User: The target is an SRPBCC family protein from Cytophagaceae.

Target sequence: MPSFRVETLINSPIDYVWALFDQDLLAKLSPPFPPISINRFDGCNKGDLVQLEIKLGFFSLYWDSEITEDFQGEDIIYFIDEGTRIPLGITNWKHHHILEKRNAQQTMVIDQISYSTSSKFLDILLYPLLWGMIIYRKPFYQSLLTLR

Starting binder: MRRIDGPDFTLTVTRTPAPRPAPSTVEAFDGRHLIVRSPRAVYEFRIRGDADSAAARRAFRDALRDVIRSA

In silico complex, binder last:
């Protein structure tokens, strides 16, 4: 099962970063192409559903997930989404969203992903695409989650 | 001054107008006290009582988001 981890250091307190982790952030992290619609966003609590539509002109792909775990502590906040309907031949999708306090003024935003498909060839073919989707977030995390 | 009362906590948000425009900053002191500075005002968030309850954490997050989005 392929996996990757992307870490982004944010110069803001963890409570500030967590306050901004909502539907508006999700929308602003979307690439300019393909257009992505948020059809459902319940929140980041266990049992919440997230449903995305990837618009490719005259047809759409659907990326649906459920929040399976959440935790909110003083030094760490996380939630886990797991795919319930994922395109591109992906059979398993797990995304750990982690906010880790580094000190009173800095937070590490961590995206830990693991996924699988029906074949090793497809696993390898999709890896750079999926990794790139997450790396794309880094400058937006920094601009959107820092008040300065 | 805005006051939000819960079953075992009190959250206060104090707005003080800024005499001059200044760069925006965020300063956290502990899990109960945070200051947001904007060009127009300084917002001080303080929670007393049980800051660790789910209700207190939610109230703090919601109040902070409201200020950030409106500042």
């Amino acid at each position: 099962m392929p996996s990757f981890r992307v870490e982004t250091l944010i110069n803001s307190p963890i409570d500030y970063v967590w306050a901004l982790f909502d539907q508006d952030l999700l929308a602003k992290l979307s690439p300019p192409f393909p257009p992505i619609s948020i059809n459902r966003f319940d929140g980041c609590n266990k049992g919440d559903l997230v449903q995305l539509e990837i618009k490719l002109g005259f047809f759409s792909l659907y990326w649906d997930s459920e929040i399976t775990e959440d935790f909110q502590g003083e030094d760490i906040i996380y939630f886990i989404d797991e795919g319930t309907r994922i395109p591109l031949g992906i059979t398993n999708w797990k995304h750990h969203h982690i906010l880790e306090k580094r000190n009173a003024q800095q937070t590490m935003v961590i995206d830990q992903i693991s996924y699988s498909t029906s074949s090793k060839f497809l696993d390898i073919l999709l890896y750079p695409l999926l990794w790139g989707m997450i790396i794309y977030r880094k400058p937006f995390y920094q601009s959107l989650l820092t008040l300065r | 001054m805005r006051r939000i009362d819960g079953p075992d906590f009190t959250l206060t948000v104090t707005r003080t107008p800024a005499p001059r425009p200044a760069p925006s900053t965020v300063e956290a002191f502990d899990g109960r006290h945070l200051i947001v500075r904007s060009p127009r005002a300084v917002y001080e968030f303080r929670i007393r009582g049980d800051a660790d309850s789910a209700a207190a954490r939610r109230a703090f997050r919601d109040a902070l988001r409201d200020v950030i989005r409106s500042a």

Reply: All structures and binding effects discussed here are computed predictions, not measurements.

User: The binder's helix residue R61 rests against target W18 and A19 and hydrogen-bonds to the backbone of W18 and F21. What does R61E do?

Reply: Predicted binding is greatly reduced, and no reliable pose emerges. Reversing the charge probably suits this acidic target surface poorly.

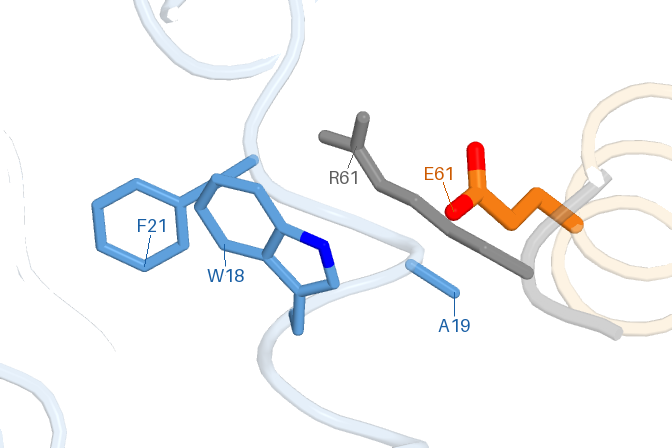
R61E near target W18, A19 and F21, with the old side chain gray, the new one orange and target residues blue. Throughout, dashed lines are the polar contacts of just the one model drawn; the discussion ignores those that don't recur across predictions.

User: What if R61E comes with the strand swaps T25I and V36F? T25 grazes target L147, and V36 has no stable contact.

Reply: This mutant underperforms the start in silico. Its placement is uncertain, so contacts cannot show what the strand swaps contribute.

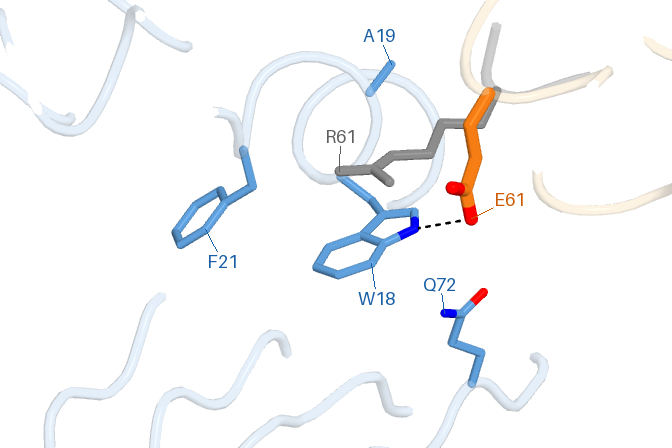
R61E beside target W18, A19, F21 and Q72.

User: How about R57L, L64N and R65V in the helix? R57 brushes target Q72, L64 sits against target D15 and A19, and R65 bonds to A19's backbone and salt-bridges target D22.

Reply: The combination is predicted to be very damaging, with no dependable pose. Losing nonpolar packing and a salt bridge could both matter.

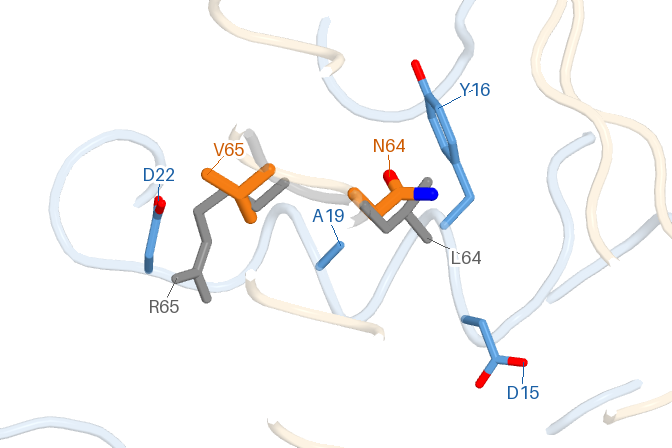
L64N and R65V laid onto the starting pose, with target D15, Y16, A19 and D22.

User: Back at R61, next to target W18, A19 and F21, what about R61K?

Reply: Predicted binding is greatly improved, making this mutant the incumbent, the design that subsequent swaps build on. K61 still touches W18 and A19 and bonds to F21's backbone. Binder S24 gains a hydrogen bond to target R148's backbone and binder L34 meets target D15, while binder V26, A28 and F60 lose some packing. Lysine may fit better because it keeps the positive charge with a smaller tip.

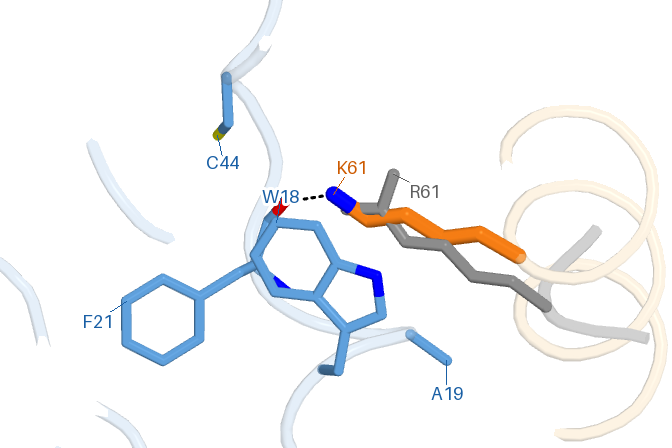
R61K with target W18, A19, F21 and C44.

User: And the helix swaps R58L, K61V and R65W? R58 pairs with target D48, K61 has the contacts just described, and R65 touches target A19 and pairs with D22.

Reply: This mutant is predicted to bind far more weakly than the incumbent. It has no trustworthy pose, plausibly because so much positive charge is removed.

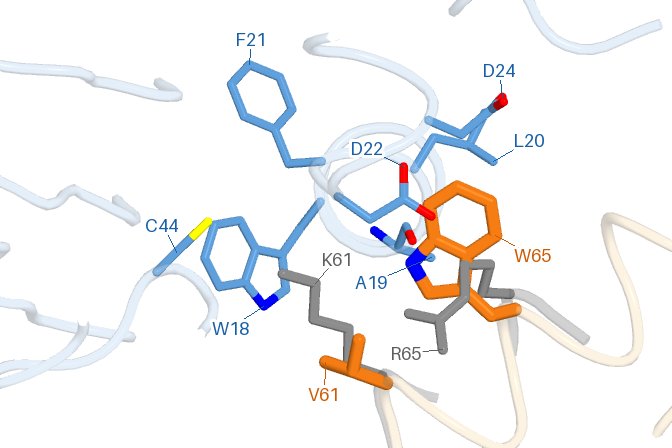
K61V and R65W laid onto the incumbent's pose, near target W18, A19, F21 and D22.

User: What does R65Q do alone, where arginine meets target A19 and D22?

Reply: It sharply reduces predicted binding. Q65 touches A19 and bonds to its backbone, but the D22 salt bridge disappears and contacts elsewhere rearrange. A neutral hydrogen bond apparently cannot replace the charge pair.

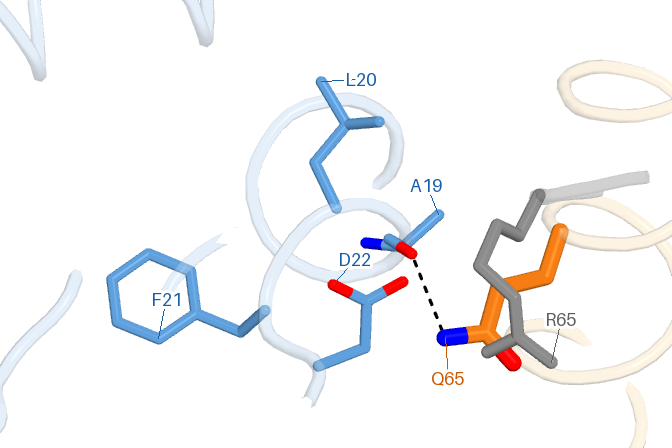
R65Q beside target A19, L20, F21 and D22.

User: Consider A28N, R57Y and R69H. Strand residue A28 skims target D15, R57 lies against target Q72 and bonds to its backbone, and helix residue R69 salt-bridges target D22 and D24.

Reply: The mutant underperforms badly in silico and cannot be placed reliably. Mostly neutral histidine may serve the aspartates poorly, though no swap is isolated.

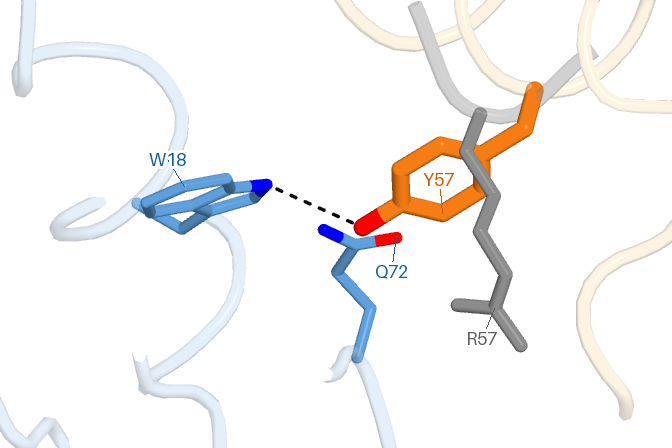
R57Y with target W18 and Q72.

User: Loop residue S24 touches target L147 and bonds to R148's backbone. What happens with S24Q?

Reply: Predicted binding is essentially unchanged, so the incumbent stays. Q24 keeps the L147 contact without the backbone bond, while binder R58 gains a hydrogen bond to target N45. The serine's bond seems dispensable.

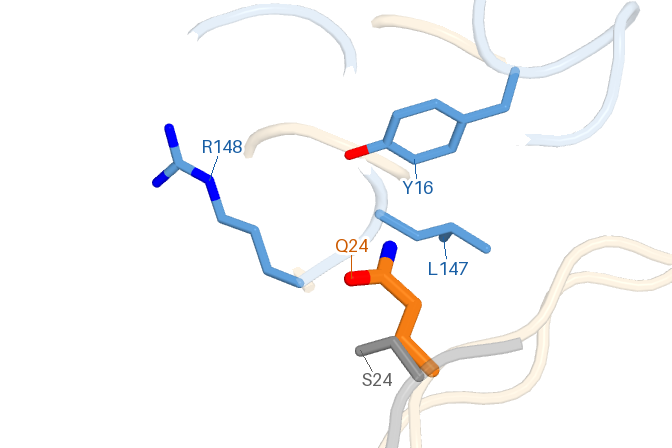
S24Q near target Y16, L147 and R148.

User: What about V26Q, K61W and R69N? Strand residue V26 leans on target Y16, K61 meets target W18, A19 and F21, and R69 pairs with target D22 and D24.

Reply: Much weaker binding is predicted. The binder adopts a different pose, with W61 against target P31, P32, G132, M133 and Y136 and bonded to F33's backbone. Q26 and N69 make no lasting contact. Together, the swaps probably spoil the match to the original site.

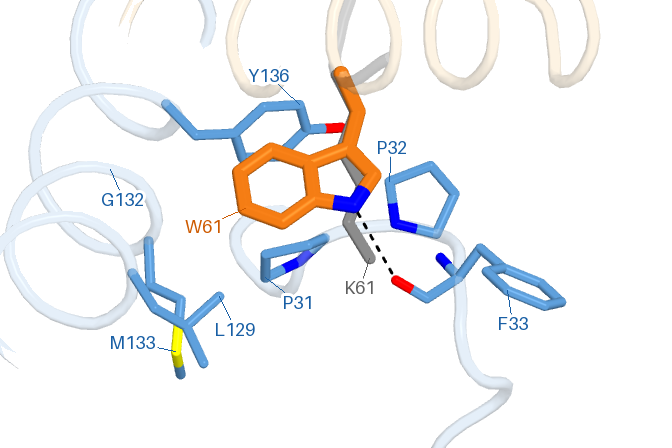
K61W with the old binder laid onto the new pose, near target P31, P32, F33, M133 and Y136.

User: And T25M, L34H and R65Y? T25 grazes target L147, strand residue L34 touches target D15, and R65 engages target A19 and D22.

Reply: These are predicted to be highly damaging, leaving no clear pose. Losing the D22 salt bridge is a plausible cause, as with R65Q, but the other swaps may contribute.

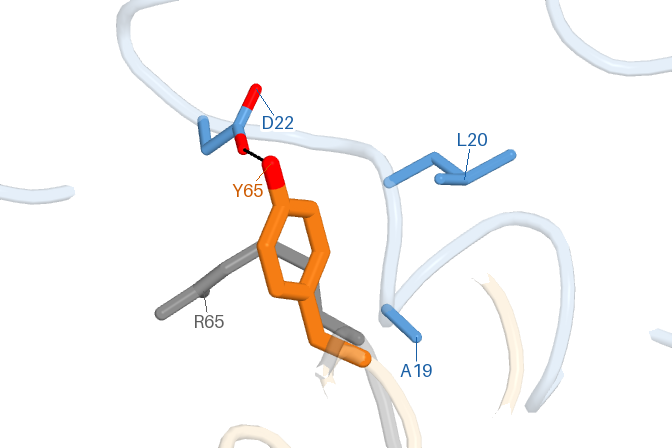
R65Y beside target A19, L20 and D22.

User: How do T25S, F45I and F60R fare? T25 brushes target L147, while F45 in a strand and F60 in the helix have no consistent target contact.

Reply: This mutant outperforms the incumbent in silico and replaces it. S25 still only brushes L147, and neither I45 nor R60 finds a steady partner. Binder R57 loses its backbone bond to target Q72, and binder R69 its packing against target D24. The contacts do not explain the gain.

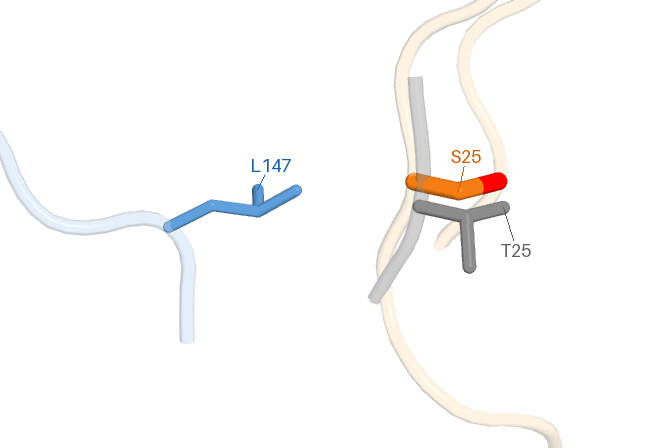
T25S next to target L147.

User: L64 rests on target D15 and A19. What does L64K do?

Reply: Predicted binding is steeply reduced. K64 forms a salt bridge with D15, but binder L34 loses D15 and binder K61 loses A19. Leucine's nonpolar fit appears to be worth more here than another charge pair.

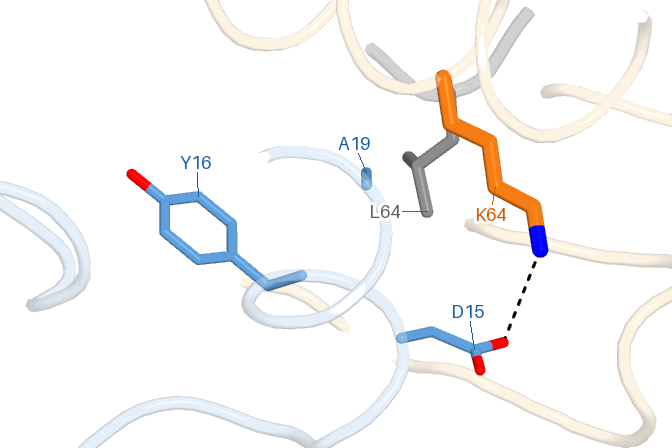
L64K with target D15, Y16 and A19.

User: And K61Y, where lysine contacts target W18, A19 and F21's backbone?

Reply: The mutant is predicted to bind much more weakly, without a settled pose. A bulky neutral ring is probably a poor substitute for a slim, positive side chain.

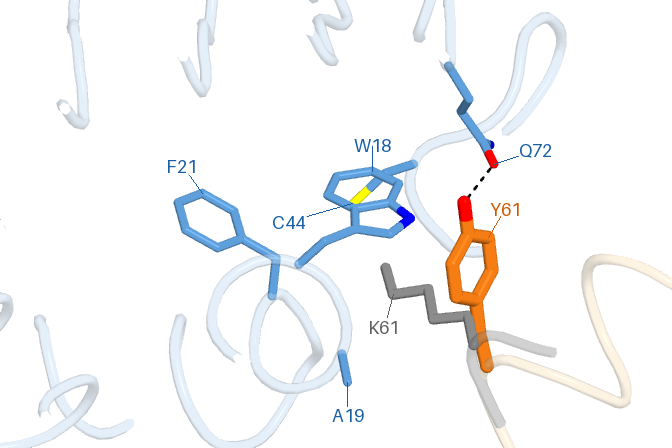
K61Y near target W18, A19, F21 and C44.

User: V26 lies against target Y16. How does V26I compare?

Reply: It is predicted to be tolerated, with about the same binding, and the incumbent keeps valine. I26 also touches Y16, so the extra carbon seems to add little.

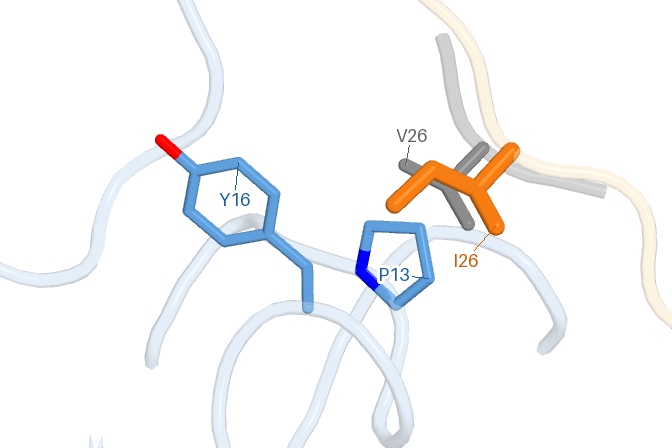
V26I beside target P13 and Y16.

User: What of R57K, R58E and I68K in the helix? R57 pairs with target D70 and touches Q72, R58 skims target D42, N45 and D48, and I68 rests on target Y16.

Reply: This mutant underperforms by a wide margin in silico. The pose shifts: K57 bonds to Q72's backbone, E58 has no stable partner, and K68 touches target L20. Placing glutamate near aspartates and losing the Y16 packing are both possible causes.

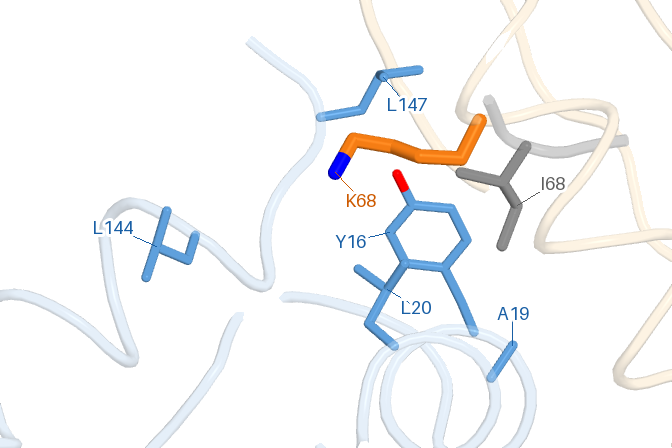
I68K with target Y16, A19, L20 and L147.

User: And S24L, A28S and R69K? S24 contacts target L147 and R148's backbone, A28 grazes target D15, and R69 salt-bridges target D22 and D24.

Reply: Predicted binding is improved, and this mutant becomes the incumbent. L24 lies against L147, S28 hydrogen-bonds to D15, and K69 keeps the salt bridges. Binder R58 also meets target N45, and binder R60 bonds to target Q72. Added polar contacts and a nonpolar partner for L147 may help, but no swap can be credited alone.

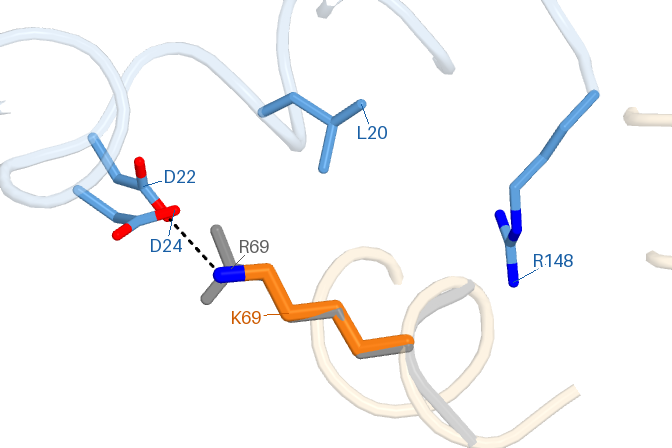
R69K near target L20, D22, D24 and R148.

User: Which design is best overall?

Reply: The one carrying S24L, T25S, A28S, F45I, F60R, R61K and R69K, which is predicted to bind far more tightly than the start.

Its sequence: MRRIDGPDFTLTVTRTPAPRPAPLSVESFDGRHLIVRSPRAVYEIRIRGDADSAAARRARKDALRDVIKSA

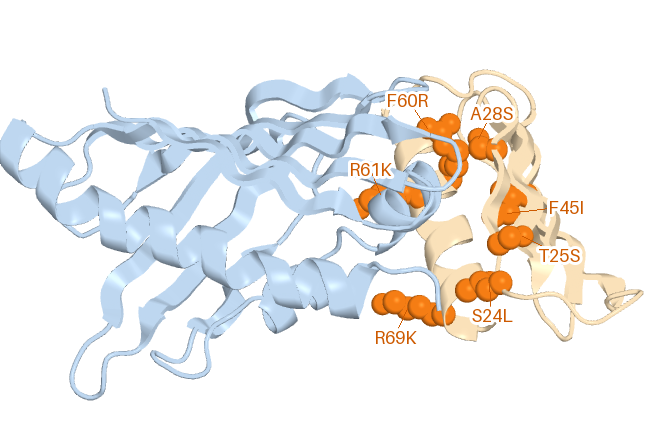
The whole final complex, with the target pale blue, the binder pale orange and side chains that differ from the start as orange spheres.

User: What does this target want from a binder?

Reply: The predictions favor a positively charged helix with well-placed nonpolar residues. Binder position 61 does best with lysine, against target W18 and F21. R65 pairs with target D22, and lysine or arginine at 69 reaches target D22 and D24. Binder R57 and R58 pair with target D70 and D48, though their individual worth is untested.

Binder position 64 favors leucine over target D15 and A19, while I68 and either valine or isoleucine at 26 cover target Y16. Binder L34 and S28 meet target D15, and position 24, by target L147, accepts varied side chains.

The predictions argue against acidic or aromatic residues at 61, neutralizing 65, and putting lysine at 64 or, less certainly, 68. Positive charge appears useful only where it preserves the nonpolar packing.